The starting design was an 82-residue helical minibinder aimed at a DUF1857-domain-containing protein from Pterula gracilis.

Target sequence: MSTLTSSTSKPAPSIAATLLVNPANEETKLTIEQLWKGLERKVREPHLFVAAFKSCDIISDDGHKVVRHAHPVPGFPGPPGPMKETVYIYPNSMIYFKGEHIRVANIVSYNEAGELLLTYSFSNGIPGPFPREGTLEGETLQGAIVASAGGVDGTLKQIRKLLKADC

Starting binder sequence: MSEEEKTKAYMEALREILRNENPVENPRFVAIAFADYLSRSQMLEIFKEYAEYLKEKIAETGDPDLKRRLKQAEQIIKKLEQ

Folding the sequences together gives this model.
Amino acid sequence: MSTLTSSTSKPAPSIAATLLVNPANEETKLTIEQLWKGLERKVREPHLFVAAFKSCDIISDDGHKVVRHAHPVPGFPGPPGPMKETVYIYPNSMIYFKGEHIRVANIVSYNEAGELLLTYSFSNGIPGPFPREGTLEGETLQGAIVASAGGVDGTLKQIRKLLKADC
Amino acid sequence: MSEEEKTKAYMEALREILRNENPVENPRFVAIAFADYLSRSQMLEIFKEYAEYLKEKIAETGDPDLKRRLKQAEQIIKKLEQ
């Protein structure tokens, strides 16, 4: 893309956020198996996890590589049309989302104490209409990191909710 | 589409997304997505509406998740009023 030939735009920040999957005050503990099943569900049904999405079309899915078109709620800011992604799944470890301007990883790991962690990594900014500068929390990199932690937290809460509903 | 019509569409999308109880996204994350598209006063209007909606739903259900979301919405309102 040669958009930079006419004007300079600020680069998207590369950021990540990590949360404990099972903090001490959490009533419902997730096993790695339950967490992973939830994360794979988010790959195929992102609209159940991200309120900004209305629906998602799965174009192809061989279990390792999923090609999807996620459709935002009408009126959501940003370019019209679906968010197109190729998603690579590495069981119990990493899910990589790749699109035109999308470089996102969901990473499962453990800390030294053996506690389960979930990380979102954004190597080309948070996908969508998110500001390149300034946030409600401030106009810093820390604000963007705080915002992305909200995405991790939301995913974990939804996995727990969906697990409960399946019973 | 006029700027007025675009703004109306952004506001309606924000209202819809905030009231989507499934998924359970953090309202702060949602607010940041609209930061470049709505003014502080437009965001404040919607978040005050949302807080009142949550108070009504809490009165009906007693749901502790809604109490948590109301606290988050109130923090956003405080930030927008600064």

The binder sat mainly against the target's loops. Its first helix lay along the target's Val73 to Pro77 and, together with the loop that followed, covered target Ala51. Its second helix rested on the target's Phe76, Phe130 and Pro131, and formed a salt bridge with target Glu137. Every structure and binding effect described here is a computed prediction, not a measurement.

Each step was compared with the parent sequence, the best design up to that point. Mutations always refer to the binder.

## Step 1: I17A

Ile17, in the binder's first helix, packed against the target's Ala51, Ala52, Val73 and Phe76. Modelling I17A suggested poorer binding, and the parent sequence was kept. Alanine only grazed Phe76, and the binder's Ala13 and Glu16 lost contacts too. The larger side chain had probably filled a hydrophobic hollow and seated the helix.

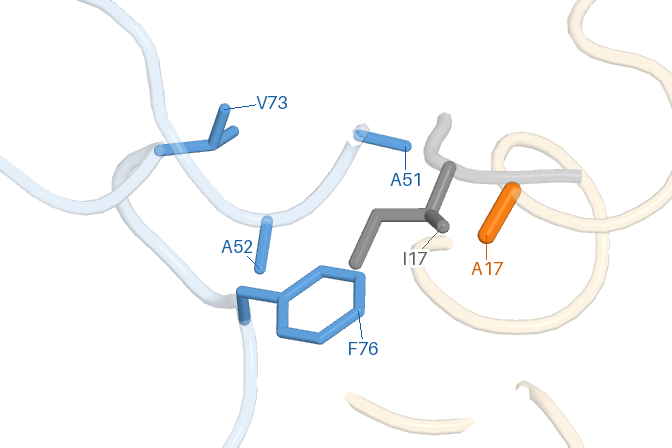
I17A beside target Ala51, Ala52, Val73 and Phe76, with the old side chain gray, the new one orange and the target's residues blue. The close-ups each come from a single predicted structure, whose polar contacts are dashed; the text counts only contacts that most of the models share.

## Step 2: M43I

Met43, in the binder's third helix, just brushed target Leu136. With M43I, the binder was predicted to bind less avidly, so methionine stayed. Isoleucine made no lasting target contact, and binder Ala33 and Tyr37 came away from target Phe130 and Pro129. A branched side chain may have shifted the packing between the binder's helices.

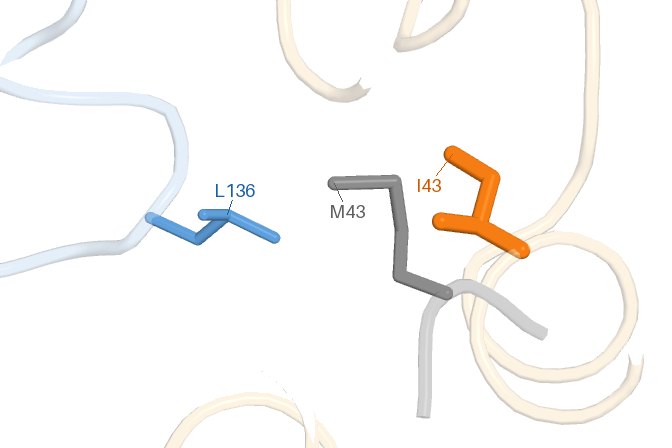
M43I near target Leu136.

## Step 3: E25T+R28Q+Y37H+R68K

Binder Glu25 packed on target Val50 and Ala51 and hydrogen-bonded to the Ala51 backbone, while Arg28 paired with target Glu137. Binder Tyr37 lay on target Pro77 and Pro129, and Arg68 sat near the like-charged target Lys157. The computed verdict on E25T+R28Q+Y37H+R68K was destabilizing for binding, and the set was dropped.

Thr25 kept the hydrogen bond but lost Val50, Gln28 gave up the salt bridge, and His37 held only Pro77. Lys68 gained a salt bridge to target Asp153 but remained near Lys157. The losses plausibly outweighed that gain, though no single mutation could be blamed.

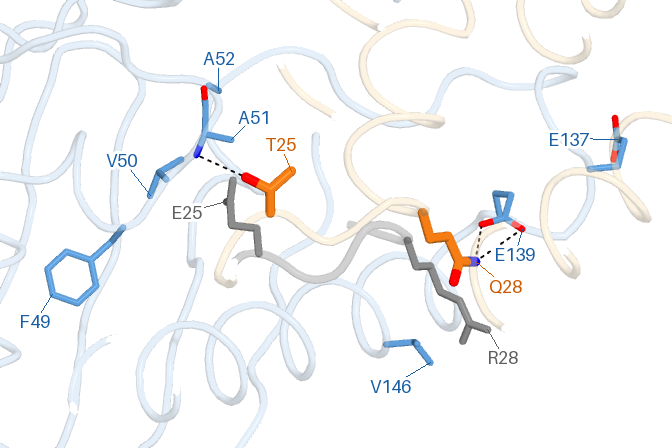
E25T and R28Q with target residues including Val50, Ala51, Glu137 and Glu139.

## Step 4: I32V

Ile32, in the binder's second helix, rested on target Phe130 and Pro131. The predicted effect of I32V was about neutral, and the parent sequence stood. Valine, one carbon shorter, kept Pro131 but lost Phe130, suggesting that isoleucine had drawn little benefit from that ring.

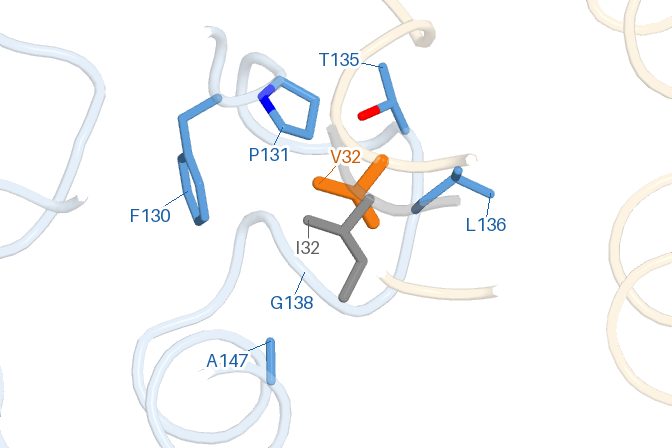
I32V with target residues including Phe130 and Pro131.

## Step 5: Y10R+N22D+F34I+K79L

Binder Tyr10 packed on target Pro77, Phe34 on Phe76 and Pro77, and Lys79 on Glu137. Binder Asn22 lightly touched target Leu48, Gln158 and Lys161. With Y10R+N22D+F34I+K79L present, the binder's hold was expected to loosen greatly, and the set was discarded. The variant could not be placed reliably on the target. Removing two aromatic rings from around Pro77 was a possible cause, but the four mutations were not separated.

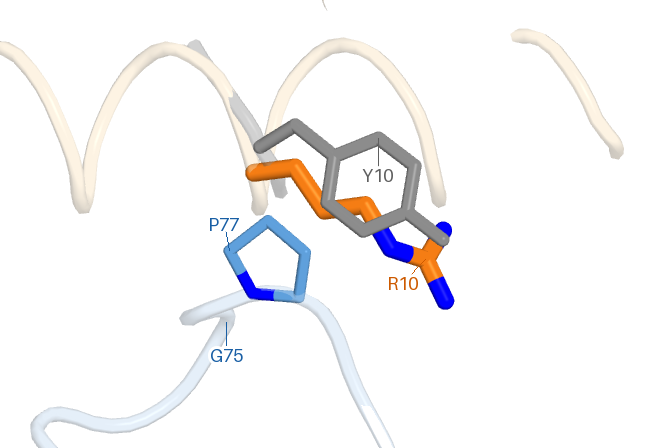
Y10R near target Gly75 and Pro77, with the variant laid onto the earlier design's pose.

## Step 6: E25H

Glu25, in the loop after the binder's first helix, lay on target Val50 and Ala51 and bonded to the latter's backbone. With E25H, predicted affinity fell, so glutamate remained. Histidine scarcely reached Ala51, and new hydrogen bonds from binder Asn22 to the backbone of target His47 and Leu48 apparently did not compensate. The ring was probably ill-shaped for glutamate's backbone bond.

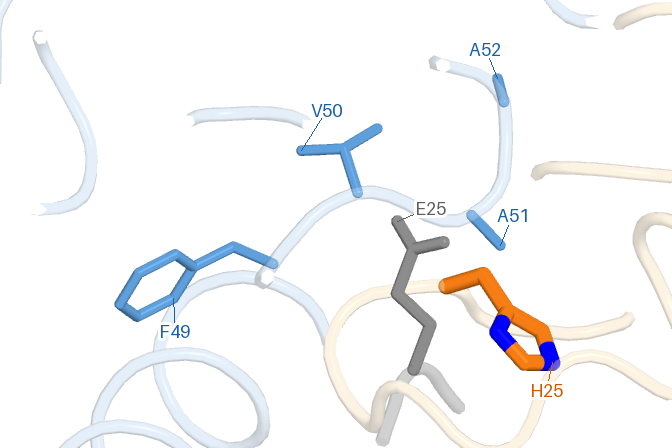
E25H beside target Phe49, Val50, Ala51 and Ala52.

## Step 7: A13E

Ala13, in the binder's first helix, sat against target Gly75. Modelling A13E suggested far poorer binding, and it was not kept. No dependable bound arrangement emerged. Glycine lets a helix approach very closely, which probably left no room for a long, charged side chain.

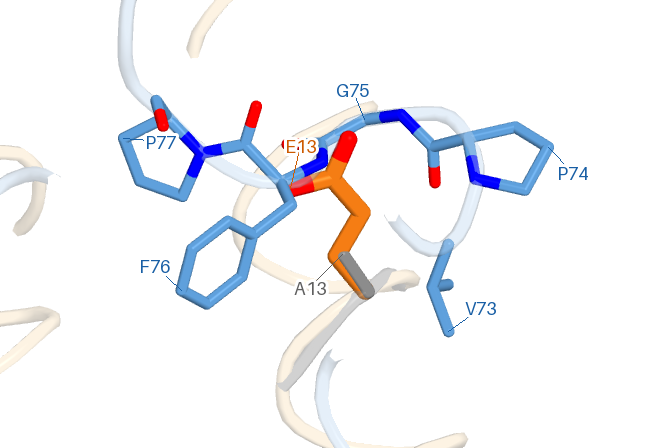
A13E against target Val73 to Pro77, with the variant laid onto the earlier design's pose.

## Step 8: A13L

A13L put an uncharged side chain in place of the same alanine facing target Gly75. The binder was predicted to bind far less avidly, and Ala13 stayed. Again its position on the target was uncertain. Since glutamate and leucine fared alike, size seemed a likelier problem than charge.

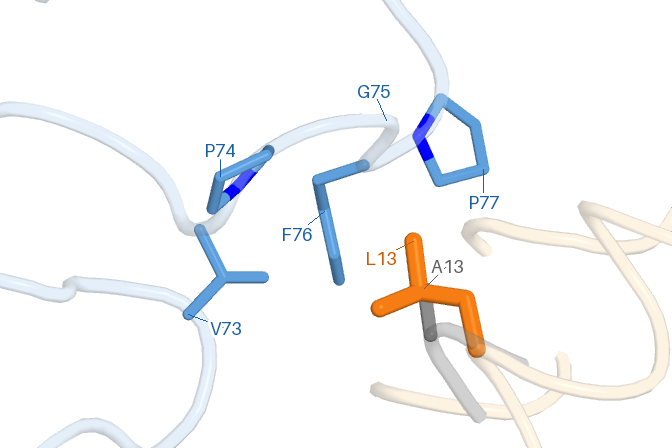
A13L against target Val73 to Pro77.

## Step 9: I32M

I32M replaced the isoleucine on target Phe130 and Pro131 with a longer, unbranched residue. The computed verdict was stabilizing for binding, and this variant became the parent sequence. Met32 packed on Phe130. Its flexible chain and polarizable sulfur may have fitted the ring better than isoleucine or valine could, although the contacts alone did not explain the gain.

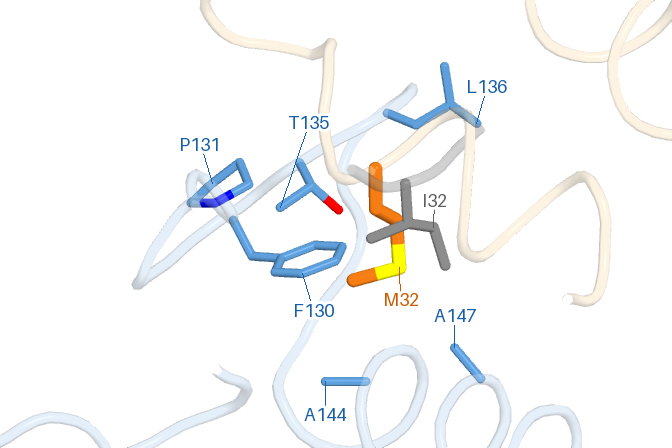
I32M with target residues including Phe130, Pro131, Thr135 and Ala147.

## Step 10: M32Y

The binder's new Met32 lay against target Phe130. The predicted effect of M32Y was unfavorable, so methionine was retained. Tyrosine packed instead on target Glu137 and Glu139, hydrogen-bonding to the latter, while binder Phe29 and Ala33 both lost Phe130. The rigid ring seemed to trade a hydrophobic cluster for less useful polar contacts.

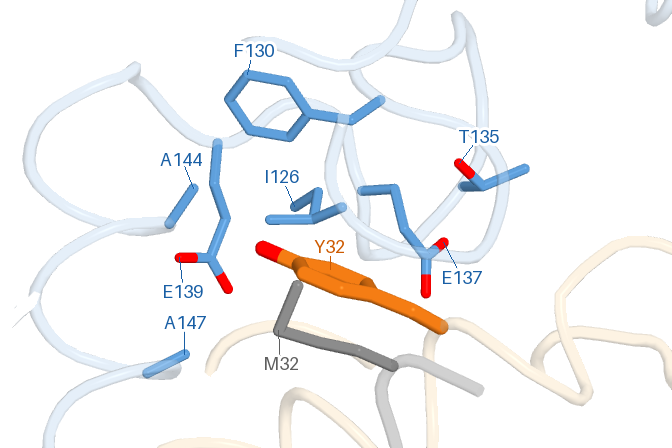
M32Y with target residues including Phe130, Glu137 and Glu139.

## Step 11: E16K

Glu16, in the binder's first helix, only skimmed target Val73 in this parent sequence. With E16K present, the hold was expected to loosen, and the mutation was dropped. Lysine found no steady partner. Glu16 had paired with target Lys54 in the starting design, so a positive charge may have been unwelcome here.

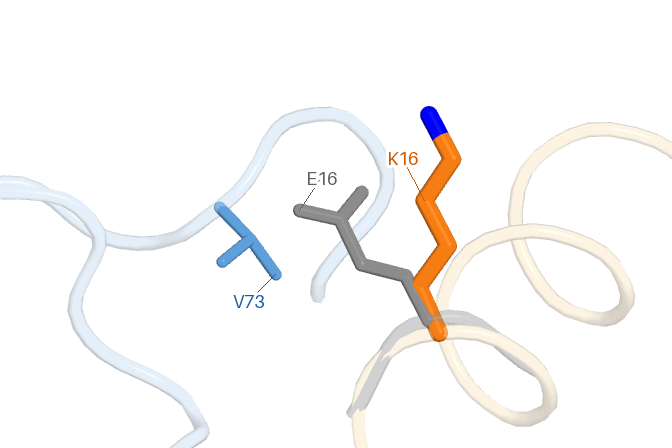
E16K near target Val73.

## Step 12: P23V

Pro23, in the loop between the binder's first two helices, had no persistent contact with the target. With P23V, predicted affinity rose, and the mutation was carried forward. Valine packed against target Leu48, Phe49, Val50 and Ala51, and neighbouring binder Val24 gained a backbone hydrogen bond to target Gln158. Removing proline's constraint probably let the loop settle onto this hydrophobic patch.

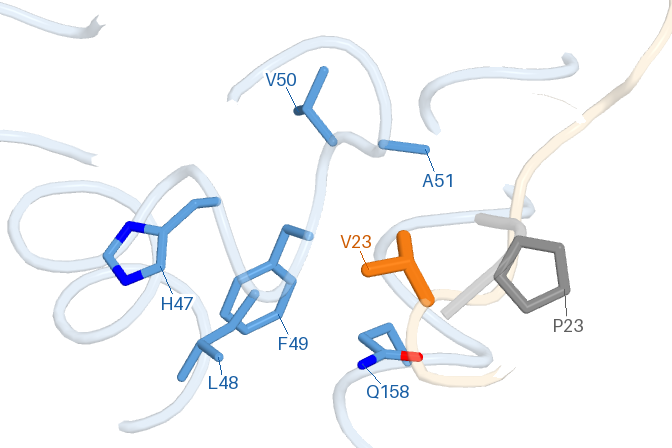
P23V with target His47 to Ala51 and Gln158.

## Step 13: Y10H+A35L+Y53W+D65N

Binder Tyr10 rested on target Pro77, and Ala35 grazed target Pro131 and Leu136. Binder Tyr53 and Asp65 made no steady target contact. Modelling Y10H+A35L+Y53W+D65N suggested better binding, and all four entered the parent sequence.

His10 kept Pro77 and added a hydrogen bond to the backbone of target Gly75. Leu35 reached across target Pro131, Thr135 and Leu136, while Trp53 and Asn65 stayed off the interface. The new bond and added hydrophobic packing were plausible contributors, but no mutation was tested alone.

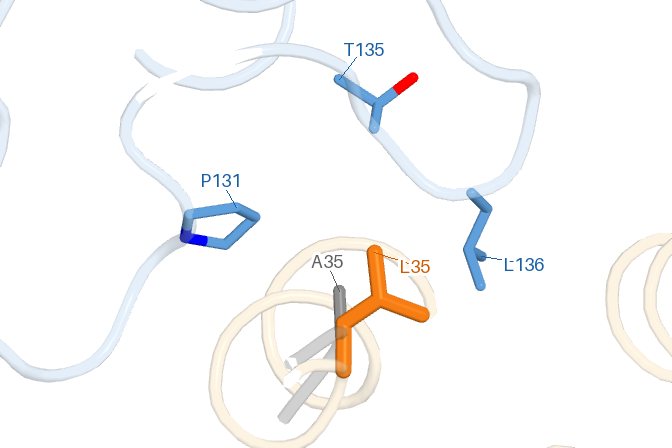
A35L beside target Pro131, Thr135 and Leu136.

## Step 14: N26S

Asn26, just before the binder's second helix, had no regular partner on the target. With N26S, the binder was predicted to bind less avidly, so asparagine stayed. Serine had no partner either, but binder Asn22 lost its backbone bonds to target Gln158 and Lys161, and Val23 left target Leu48. Despite some replacement contacts, this hinted that Asn26 helped shape the loop.

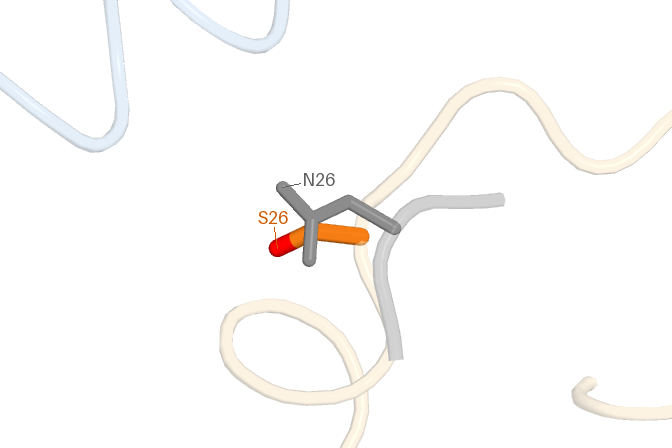
N26S, with no target residue close enough to be drawn.

## Step 15: I17W

Binder Ile17 now packed on target Ala51, Ala52 and Phe76. The computed verdict on I17W was strongly destabilizing, and isoleucine remained. Tryptophan kept Ala51 and Phe76 but lost Ala52, and the binder's Glu16, Glu25 and Ala33 each shed a contact. The hollow that alanine had underfilled was probably too small for tryptophan.

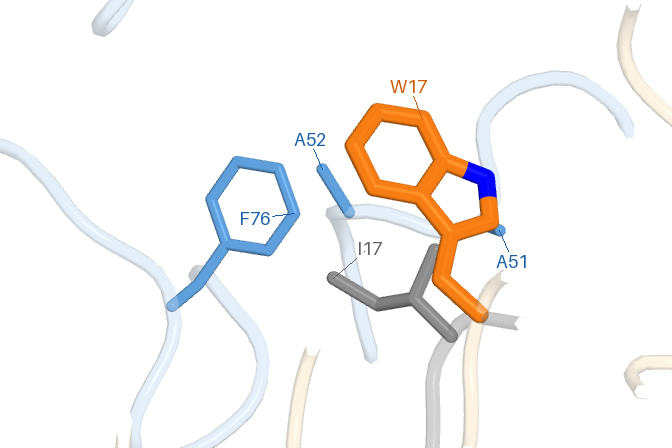
I17W beside target Ala51, Ala52 and Phe76.

## Step 16: A9V

Ala9, in the binder's first helix, lightly touched target Pro74 and Gly75. The predicted effect of A9V was unfavorable, and it was set aside. Valine packed on Gly75, so the contacts did not account for the decline. Valine's weaker preference for helices may have played a part.

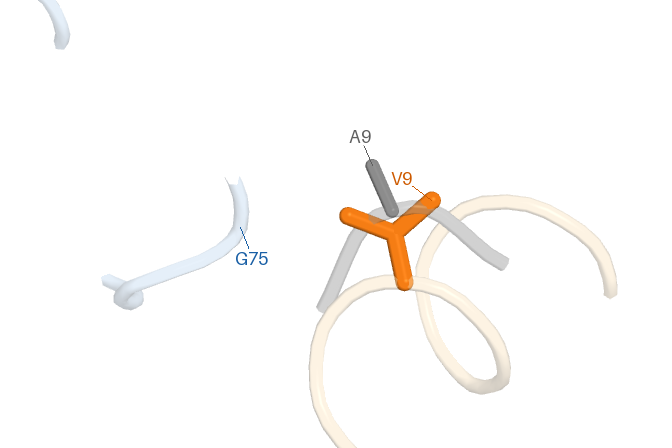
A9V near target Gly75.

## Step 17: Y37L

Tyr37, in the loop after the binder's second helix, spanned target Pro77 and Pro129. With Y37L present, the hold was expected to loosen sharply, so tyrosine was kept. Leucine reached only Pro77, as histidine had in step 3. A long, flat aromatic side chain seemed necessary to bridge both prolines.

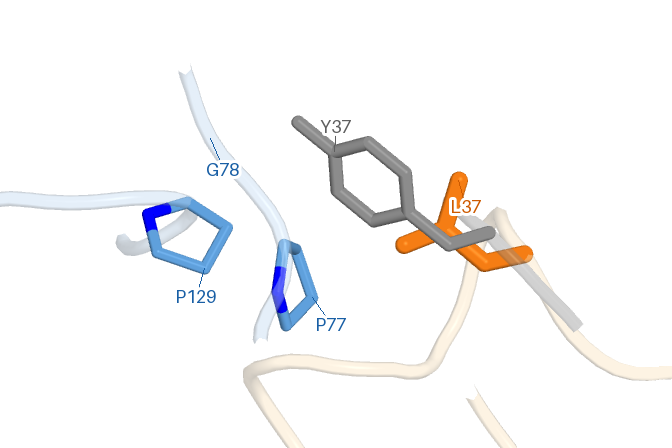
Y37L with target Pro77, Gly78 and Pro129.

## Step 18: V23Y

Binder Val23 lay along target Leu48 to Ala51. With V23Y, predicted affinity fell, and valine stayed. Tyrosine packed only on Ala51, and the binder's Asn22 and Glu25 lost hydrogen bonds involving backbone atoms. The ring was probably too large to let the loop lie close.

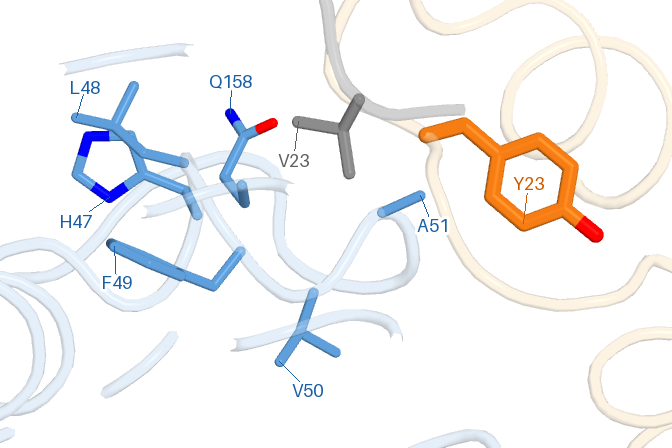
V23Y with target His47 to Ala51 and Gln158.

## The resulting design

The best design came from step 13 and carried Y10H+P23V+I32M+A35L+Y53W+D65N. It was predicted to bind far better than the starting design, with a confidently modelled interface.

Final binder sequence: MSEEEKTKAHMEALREILRNENVVENPRFVAMAFLDYLSRSQMLEIFKEYAEWLKEKIAETGDPNLKRRLKQAEQIIKKLEQ

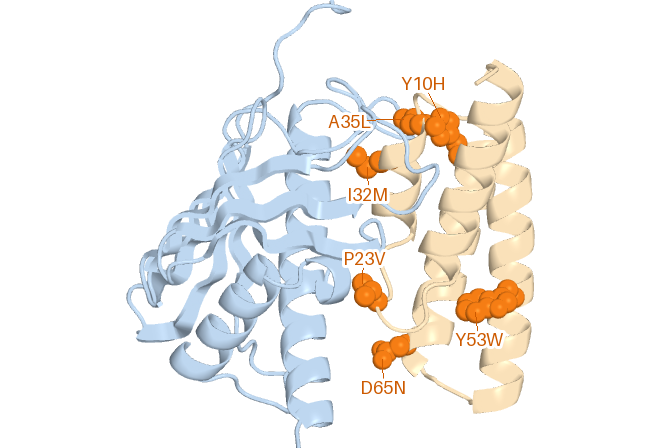
The whole final complex, with the target pale blue, the binder pale orange and the side chains that differ from the start as orange spheres.

Against this target, the predictions favored hydrophobic side chains of closely matched size. These were the binder's Ile17 at target Ala51, Ala52 and Phe76, a compact Val23 along target Leu48 to Ala51, and a flexible Met32 at target Phe130. Binder Tyr37 bridged target Pro77 and Pro129, and small alanines were preferred at binder positions 9 and 13, facing target Gly75. The binder's Phe29, Ala33, Phe34 and Leu35 completed the packing, though none was tested individually.

Around that core, the favored design made hydrogen bonds through binder His10, Asn22 and Glu25, and paired Arg28 with target Glu137 and Glu139. It also kept Glu16, Asn26 and Met43, whose replacements lowered predicted affinity despite their sparse contacts. The predictions argued against large rings at binder positions 17, 23 and 32, and above all against enlarging Ala13, overfilling position 17 or exchanging Tyr37 for leucine.